# Reshaping a nanobody against an ABM domain protein

The target is a small protein containing an ABM (antibiotic biosynthesis monooxygenase) domain. The site is a largely helical surface where charged and polar side chains alternate with small hydrophobic patches.

Target sequence: MIANTPAPPYYAVIFSSLRTDGDHGYGEAAARMLELAREQPGFLGVESAQEDGLGITVSYWRSEADILAWKQQAEHRAVREQGRATWYSAFQTRVCKVERAYAFQGQ

Starting nanobody: QVQLVESGGGLVQAGGSLRLSCVVSGSIGSSYALGWYRQAPGKQRELVAAIDSRDSTYYVDSVKGRFTISKDNAKKTVYLQMNSLKPEDTADYFCNLDDSSNGEGDVWGQGTQVTVSS

Co-folded model of the target and the binder:
Amino acid sequence: MIANTPAPPYYAVIFSSLRTDGDHGYGEAAARMLELAREQPGFLGVESAQEDGLGITVSYWRSEADILAWKQQAEHRAVREQGRATWYSAFQTRVCKVERAYAFQGQ
Amino acid sequence: QVQLVESGGGLVQAGGSLRLSCVVSGSIGSSYALGWYRQAPGKQRELVAAIDSRDSTYYVDSVKGRFTISKDNAKKTVYLQMNSLKPEDTADYFCNLDDSSNGEGDVWGQGTQVTVSS
Repeated sequence: MIANTPAPPYYAVIFSSLRTDGDHGYGEAAARMLELAREQPGFLGVESAQEDGLGITVSYWRSEADILAWKQQAEHRAVREQGRATWYSAFQTRVCKVERAYAFQGQ
Repeated sequence: QVQLVESGGGLVQAGGSLRLSCVVSGSIGSSYALGWYRQAPGKQRELVAAIDSRDSTYYVDSVKGRFTISKDNAKKTVYLQMNSLKPEDTADYFCNLDDSSNGEGDVWGQGTQVTVSS
């Protein structure tokens, strides 16, 4: 559930989206993209949550170069275009540098 | 100032083959994506095939097994080998470059027309 990231610095990509109605293959495509992302150089983890059509996915990466390569990955590019056409009415992507991180683990 | 120049389009009979070329001029970064799009009259432009700087590829289902994308890094050229052409492949074909590592957005070529006769 919570990604296990290394000590900073590293990068986070925050993808916030508003879904259209219906699945239209979204679930299968999202699962495939998660699987493919885990294989990418520099991938550190991912966290995702959804509520009432709002989705927020945060992926963690070692470098901005790794983020760019993932954006440009051919299969991911095709899925991103399908999202613009079918699954999302709106979205924003924010690229952030994580300079500090703190963790708590309860008993 | 990156430019893309497509060539290789034309008229071909169904079942025939064509090879499209797209020459990239100018400086590009080490992380990029190249793609072939097509647009038939009255339709939206669609991604046909893509290749990235790490040689990962994508093909739209309607062309799988018939089209092959490839690149020659020394010549800065991307190719689309189109075999077993069908009339529904008739469209303007456009080369696209995503070279965001240089601060550029997408770069498009002028396109090359492919017409497949029945």

Residues are numbered sequentially along each chain, not by an antibody scheme. The nanobody's CDR1 and CDR3 loops meet the target's Leu68, Lys71, Gln72 and Arg77, while CDR2 lies against its Gln73 and Ala74. All structures and binding effects here are computed, and none has been tested in the laboratory.

Each mutant is built on, and compared with, the best design so far, called the reference. Substitutions are always in the nanobody.

## The loops around the target's Gln72 and Ala74

Ser56Leu/Ser100Val replaces two serines that hydrogen-bond to the target's Gln73 and Lys71, respectively. Predicted affinity falls relative to the reference, and the mutant cannot be placed reliably on the target. Neither new side chain can form a hydrogen bond, and either may be too bulky.

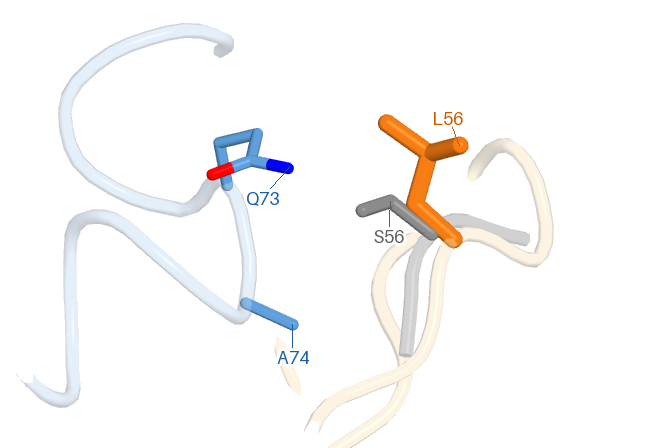
Ser56Leu overlaid on the reference pose near target Gln73 and Ala74, with the old side chain gray, the new one orange and target residues blue. The close-ups each come from a single predicted structure, whose polar contacts are dashed; the description keeps to bonds found in a majority of the models.

Tyr32Leu/Ile51Phe changes a tyrosine whose backbone hydrogen-bonds to the target's Gln72 and an isoleucine that only grazes its Ala74. This sequence is predicted to bind more loosely, with no dependable binding geometry. The old contacts explain little, though both side chains may help shape their loops.

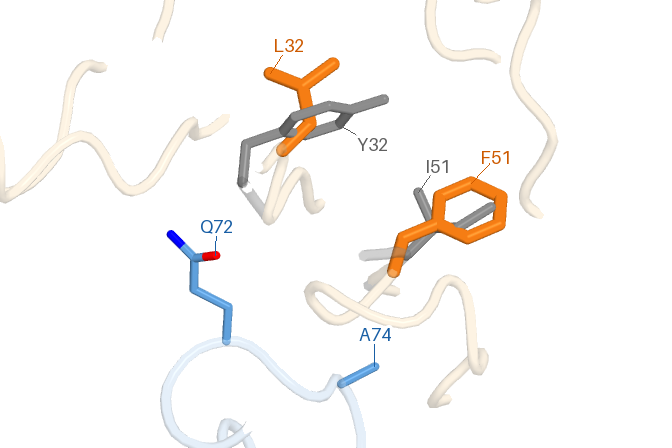
Tyr32Leu/Ile51Phe overlaid on the reference pose near target Gln72 and Ala74.

Ala33Ser/Ala50Pro alters two alanines resting against the target's Gln72 and Ala74, respectively. The pair makes predicted binding stronger and becomes the reference. Ser33 keeps the Gln72 contact and adds packing and a hydrogen bond with the target's Arg77, while Pro50 stays against Ala74. The nanobody's Asp98 stops packing on Gln72. A small hydroxyl suits this polar spot and proline may stiffen CDR2, but their contributions cannot be separated.

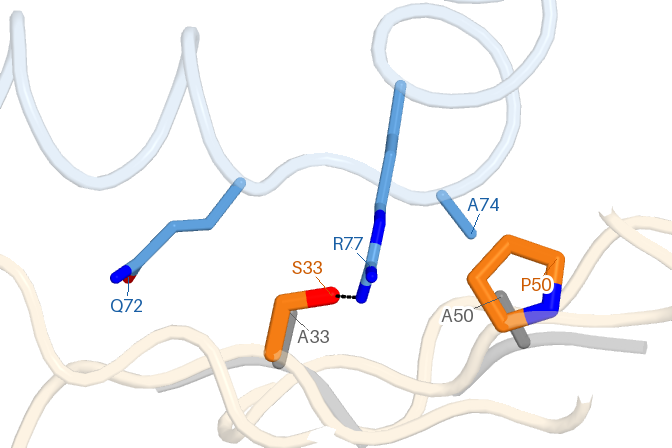
Ala33Ser/Ala50Pro with target Gln72, Ala74 and Arg77.

Tyr32Gln/Ser33Thr/Asn96Asp changes the tyrosine bonded through its backbone to the target's Gln72, the new serine, and an asparagine that hydrogen-bonds to the target's Arg77. Computed affinity declines. Asp96 and Asp98 form salt bridges with Arg77, and Thr33 hydrogen-bonds to Gln72. However, Thr33 leaves Arg77, and Gln32 and the nanobody's Ser31 lose their bonds to Gln72. The added salt bridges apparently do not compensate for the rearranged CDR1.

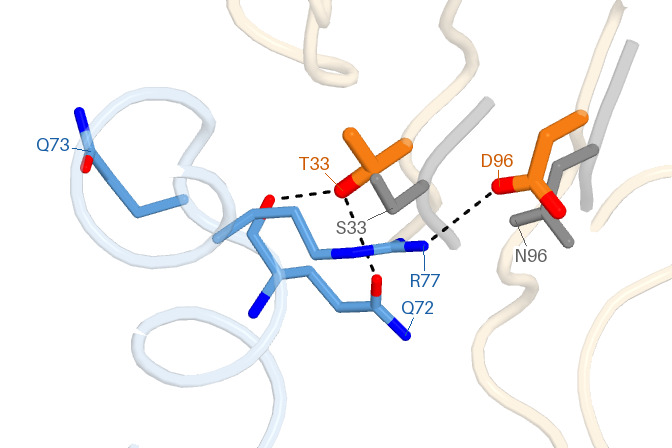
Ser33Thr and Asn96Asp with target Gln72, Gln73 and Arg77.

## The polar center and the CDR2 flank

Leu34Phe/Asp98Leu/Ser101Ala replaces the aspartate whose backbone bonds to the target's Gln72, plus residues that brush its Arg77 (Leu34) and Leu68 (Ser101). With these included, the binder is predicted to underperform the reference by a wide margin, and its placement is uncertain. Removing a negative charge near the target's Lys71 and Arg77 is a plausible cause, as is crowding inside the nanobody by Phe34.

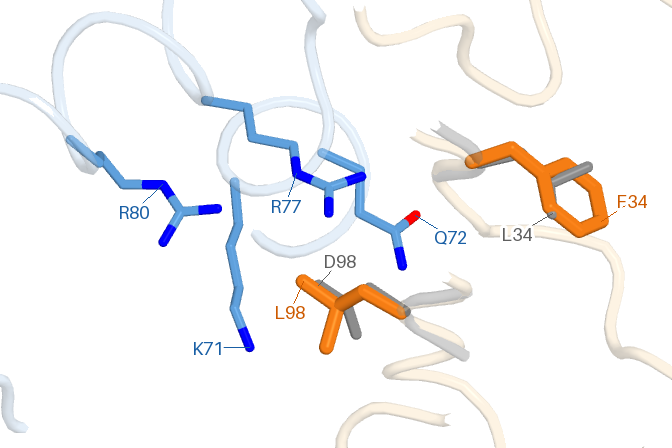
Asp98Leu and Leu34Phe overlaid on the reference pose near target Lys71, Gln72, Arg77 and Arg80.

Asp52Val/Tyr58Val/Ser101Thr acts mostly on CDR2. Asp52 hydrogen-bonds to the backbone of the target's Ala74, Tyr58 covers its Ala74, Glu75 and Ala78, and Ser101 skims its Leu68. The mutant is expected to bind far less avidly, and no trustworthy complex emerges. Valine can neither accept a side-chain hydrogen bond nor cover as much surface as a ring, so both CDR2 changes may be costly.

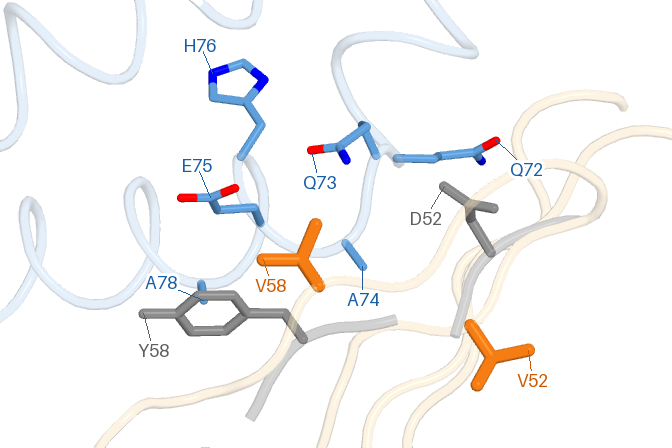
Tyr58Val and Asp52Val overlaid on the reference pose near target Gln73, Ala74, Glu75 and Ala78.

Arg54Gly/Asp98His removes an arginine now in only faint contact with the target's Pro41, Asp66 and Ala69, along with the aspartate at its Gln72. Predicted affinity falls steeply, leaving the binding mode unresolved. Histidine, like leucine, lacks the negative charge that would complement the nearby basic residues.

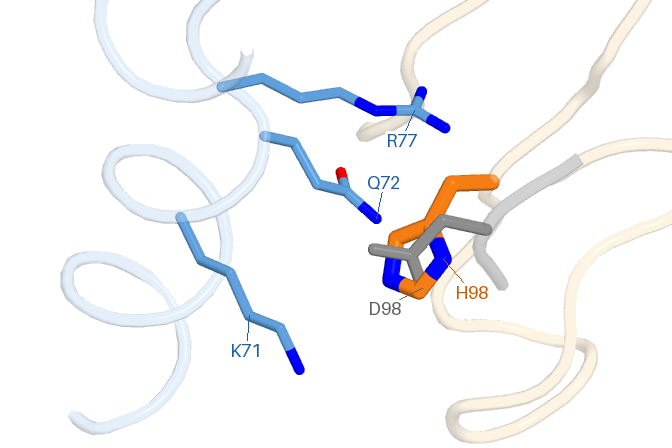
Asp98His with target Lys71, Gln72 and Arg77.

Tyr32Gln/Asp52Met alters the residues that hydrogen-bond to the target's Gln72 and Ala74 backbone, respectively. The sequence is predicted to bind much more loosely and has no well-defined position on the target. Methionine is a poor stand-in for a short carboxylate facing a backbone NH, although Gln32 may share the blame.

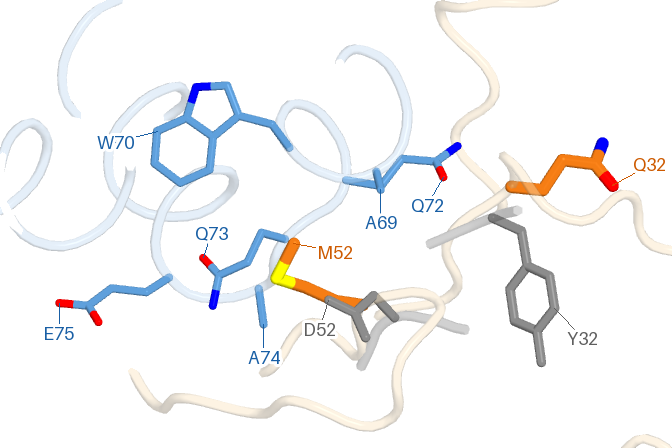
Asp52Met/Tyr32Gln overlaid on the reference pose near target Gln72, Gln73 and Ala74.

## Side chains from the target's Leu68 to Ala78

Thr57Leu/Ser100Trp enlarges a threonine at the fringe of the target's Ala74 and the serine bonded to its Lys71. The pair makes modeled binding much weaker, without a credible docked structure. As with valine, the larger side chain at position 100 may not fit where CDR3 passes the helix.

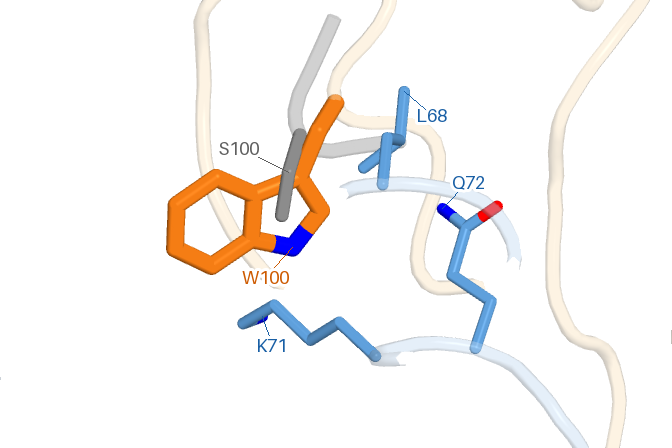
Ser100Trp with target Leu68, Lys71 and Gln72.

Tyr32Lys/Asp52Tyr returns to the residues hydrogen-bonded to the target's Gln72 and Ala74. Computed affinity declines sharply, and the mutant's orientation is uncertain. Tyrosine is probably too long to reproduce the aspartate's bond, and lysine adds positive charge near a site that already carries some.

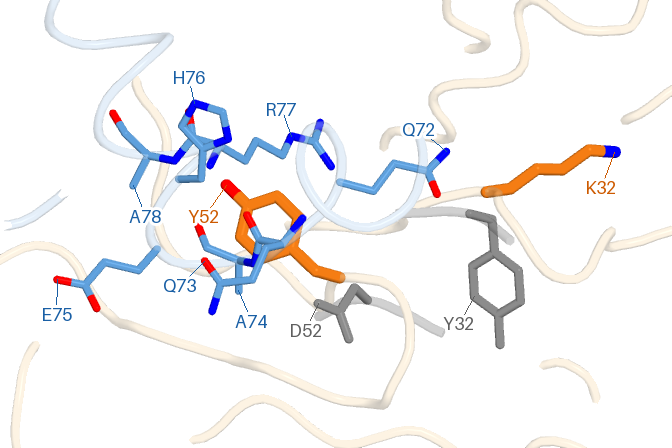
Asp52Tyr/Tyr32Lys overlaid on the reference pose near target Gln72, Ala74 and Arg77.

Ser33Asp/Tyr58Ile changes the serine against the target's Gln72 and Arg77 and the ring lying over its Ala74, Glu75 and Ala78. A binder carrying both is expected to fall well short of the reference, and it cannot be positioned reliably. Aspartate might pair with Arg77, but burying a charge is costly, and isoleucine gives up the ring's broad face.

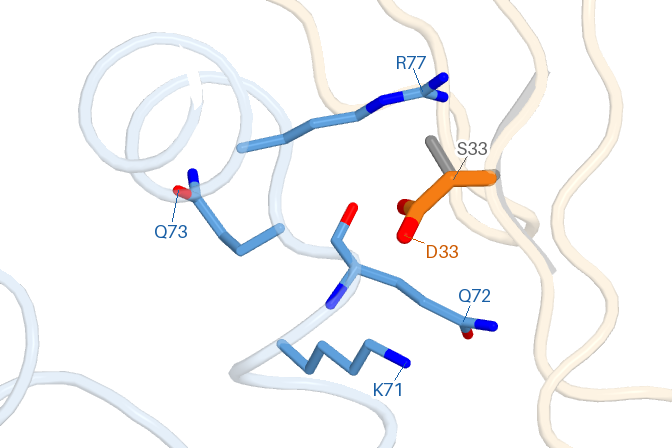
Ser33Asp overlaid on the reference pose near target Lys71, Gln72, Gln73 and Arg77.

Ser31Asp/Asn96Pro replaces a serine that sits on the target's Leu68 and bonds to its Gln72, and the asparagine bonded to its Arg77. The mutant is predicted to bind far less avidly, with no settled geometry. Aspartate puts a charge beside a hydrophobic residue, while proline removes a polar side chain and may distort the base of CDR3.

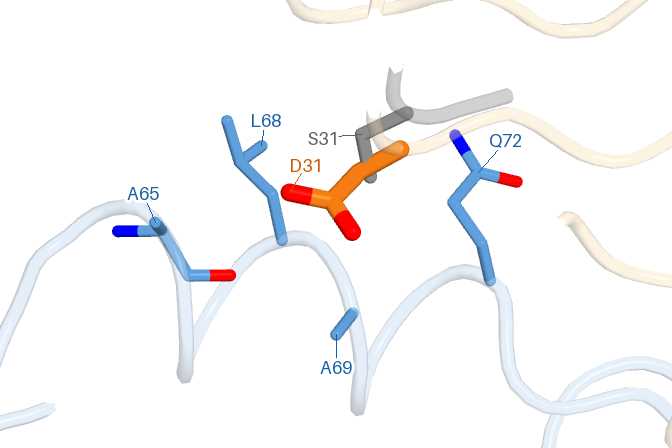
Ser31Asp with target Ala65, Leu68, Ala69 and Gln72.

Arg54Ala/Asp98Met again pairs the arginine at the edge of the target's Pro41, Asp66 and Ala69 with the aspartate at its Gln72. Predicted affinity falls a long way, and the modeled complex is unreliable. Leucine, histidine and methionine at position 98 all accompany large losses, which suggests that the carboxylate matters, though it is never replaced alone.

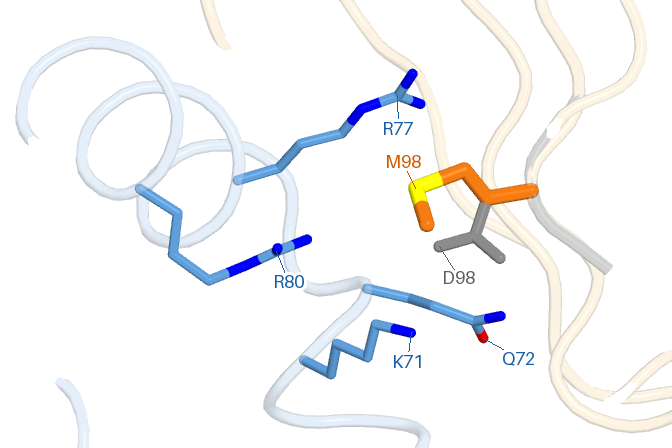
Asp98Met overlaid on the reference pose near target Lys71, Gln72, Arg77 and Arg80.

## The CDR3 tip and the neighboring loops

Ser101Tyr/Asn102Tyr puts rings in place of a serine that grazes the target's Leu68 and an asparagine with no lasting contact. This sequence is predicted to bind more tightly and becomes the reference. Tyr101 packs against Leu68, and Tyr102 hydrogen-bonds to the target's Glu64. The nanobody's Asp98 gains a salt bridge to Arg77 and packs on Gln72, and its Arg54 settles on Pro41. CDR1 loses hydrogen bonds to Gln72 and Arg77, but covering more surface seems to outweigh that.

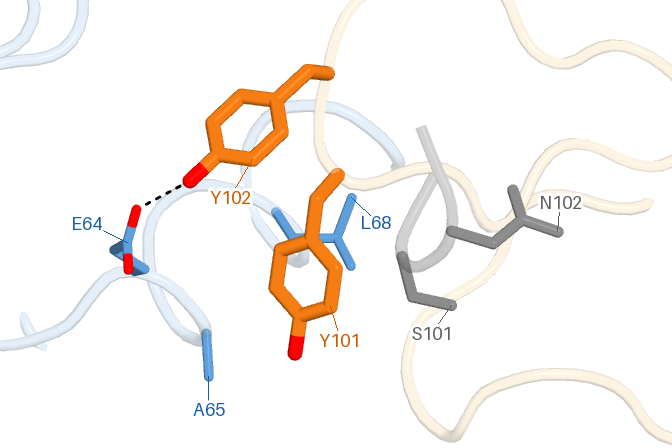
Ser101Tyr/Asn102Tyr with target Glu64, Ala65 and Leu68.

Arg54Ala/Ser56Asn/Ser100Gly changes the arginine on the target's Pro41, a serine now only brushing its Gln73 and Ala74, and the serine bonded to its Lys71. The combination makes predicted binding much stronger and is carried forward. Ala54 has no steady contact, Asn56 remains marginal, and the Gly100 backbone bonds to both Lys71 and Gln72. Tyr102 trades its Glu64 bond for packing on the target's Ile67, while the nanobody's Ser31 and Asp52 gain packing on Ala69 and Ala74.

Glycine may let CDR3 settle closer to the helix, though these changes are not tested separately. Since Arg54Ala is tolerated here, its earlier pairing with Asp98Met more likely suffered from losing the aspartate.

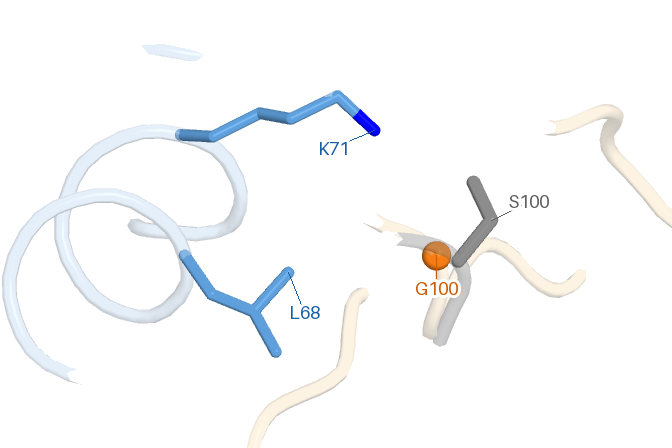
Ser100Gly with target Leu68 and Lys71.

Ser33Trp/Pro50Met enlarges the residues fitted against the target's Gln72 and Ala74. Computed affinity declines steeply, and no convincing arrangement is found. Both positions lie close to the target surface, so the extra bulk probably pushes the partners apart.

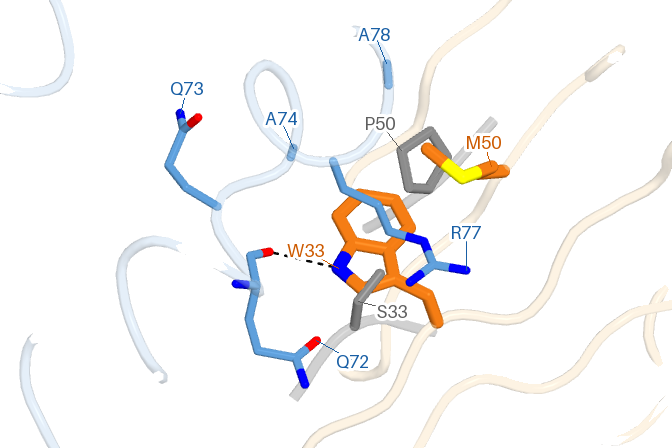
Ser33Trp/Pro50Met with target Gln72, Ala74 and Arg77.

Gly100Ser/Tyr102Asn restores two starting residues. Gly100 bonds to the target's Lys71 and Gln72, and Tyr102 lies across its Ile67, Lys71, Thr93 and Val95. With both reversions, the binder is predicted to trail the reference badly. Ser100 bonds only to Lys71, Asn102 makes no lasting contact, and Asp98 loses a hydrogen bond to Gln72. CDR1 regains its bonds to Gln72, which apparently cannot make up for the loosened CDR3.

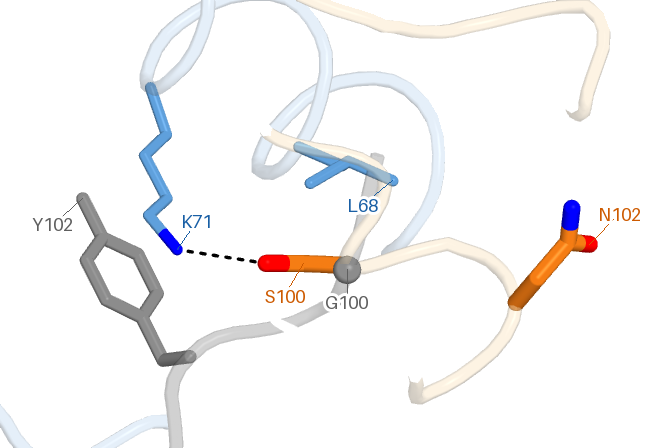
Tyr102Asn/Gly100Ser with target Leu68 and Lys71, the earlier binder overlaid on the mutant's pose.

Asp99Asn/Gly100Ala modifies an aspartate that skims the target's Leu68 and Gln72 and the glycine bonded to its Lys71 and Gln72. The mutant is expected to bind less avidly. Asn99 stays peripheral, and Ala100 keeps only the Lys71 backbone bond. CDR1 again bonds to Gln72, but Ser31 stops packing on Leu68 and Ala69, and Asp52 on Ala74. Even a methyl group at position 100 may disturb the fit, although the lost charge at 99 could contribute.

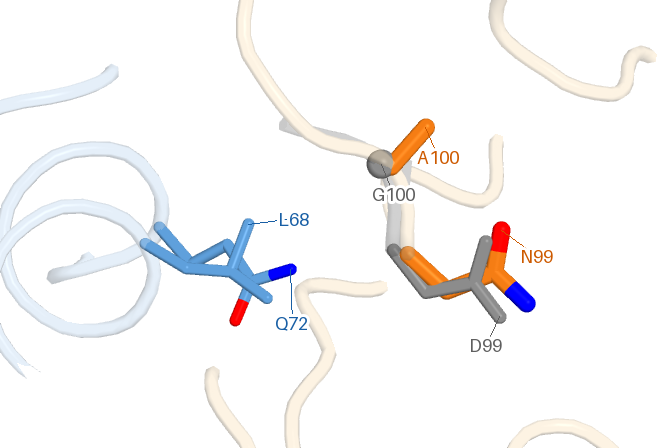
Gly100Ala/Asp99Asn with target Leu68 and Gln72.

## What the target wants from a binder

The best design carries Ala33Ser/Ala50Pro/Arg54Ala/Ser56Asn/Ser100Gly/Ser101Tyr/Asn102Tyr. It has a confidently modeled interface and is predicted to bind far better than the starting nanobody.

Final nanobody: QVQLVESGGGLVQAGGSLRLSCVVSGSIGSSYSLGWYRQAPGKQRELVAPIDSADNTYYVDSVKGRFTISKDNAKKTVYLQMNSLKPEDTADYFCNLDDGYYGEGDVWGQGTQVTVSS

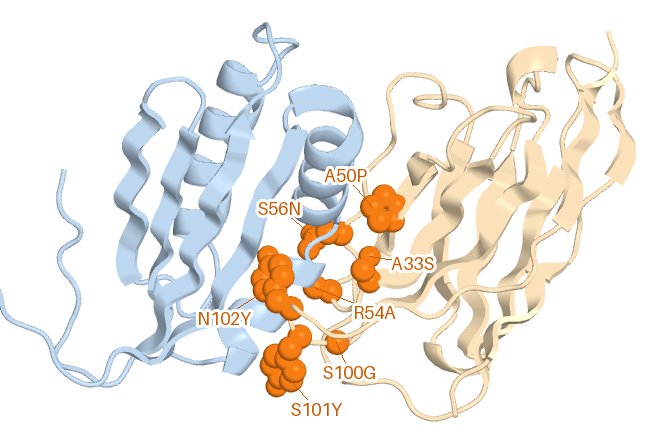
The final complex, with the target pale blue, the nanobody pale orange and side chains that differ from the start as orange spheres.

The predictions favor a CDR3 that is acidic at 98, where aspartate pairs with the target's Lys71 and Arg77, and has glycine at 100, whose backbone meets Lys71 and Gln72. They favor aromatic rings at 101 and 102, covering the target's Leu68 and its patch of Ile67, Thr93 and Val95.

Elsewhere they favor compact residues at nanobody positions 31, 33 and 50, aspartate at 52 for the target's Ala74 backbone, and tyrosine at 58 over its Glu75 and Ala78. The nanobody's Tyr37, Asn96 and Asp106 supply further polar partners for Arg77, and Leu47 packs on Ala78 and Glu81, though of these only Asn96 is varied. Arginine at 54 appears dispensable.

The changes to avoid are bulk at 33, 50 or 100, loss of the carboxylates at 52 and 98, and loss of the tyrosines at 32, 58 and 102. Because every mutant combines substitutions, these preferences are inferences, but together they favor close fit and surface coverage over simply adding polar bonds.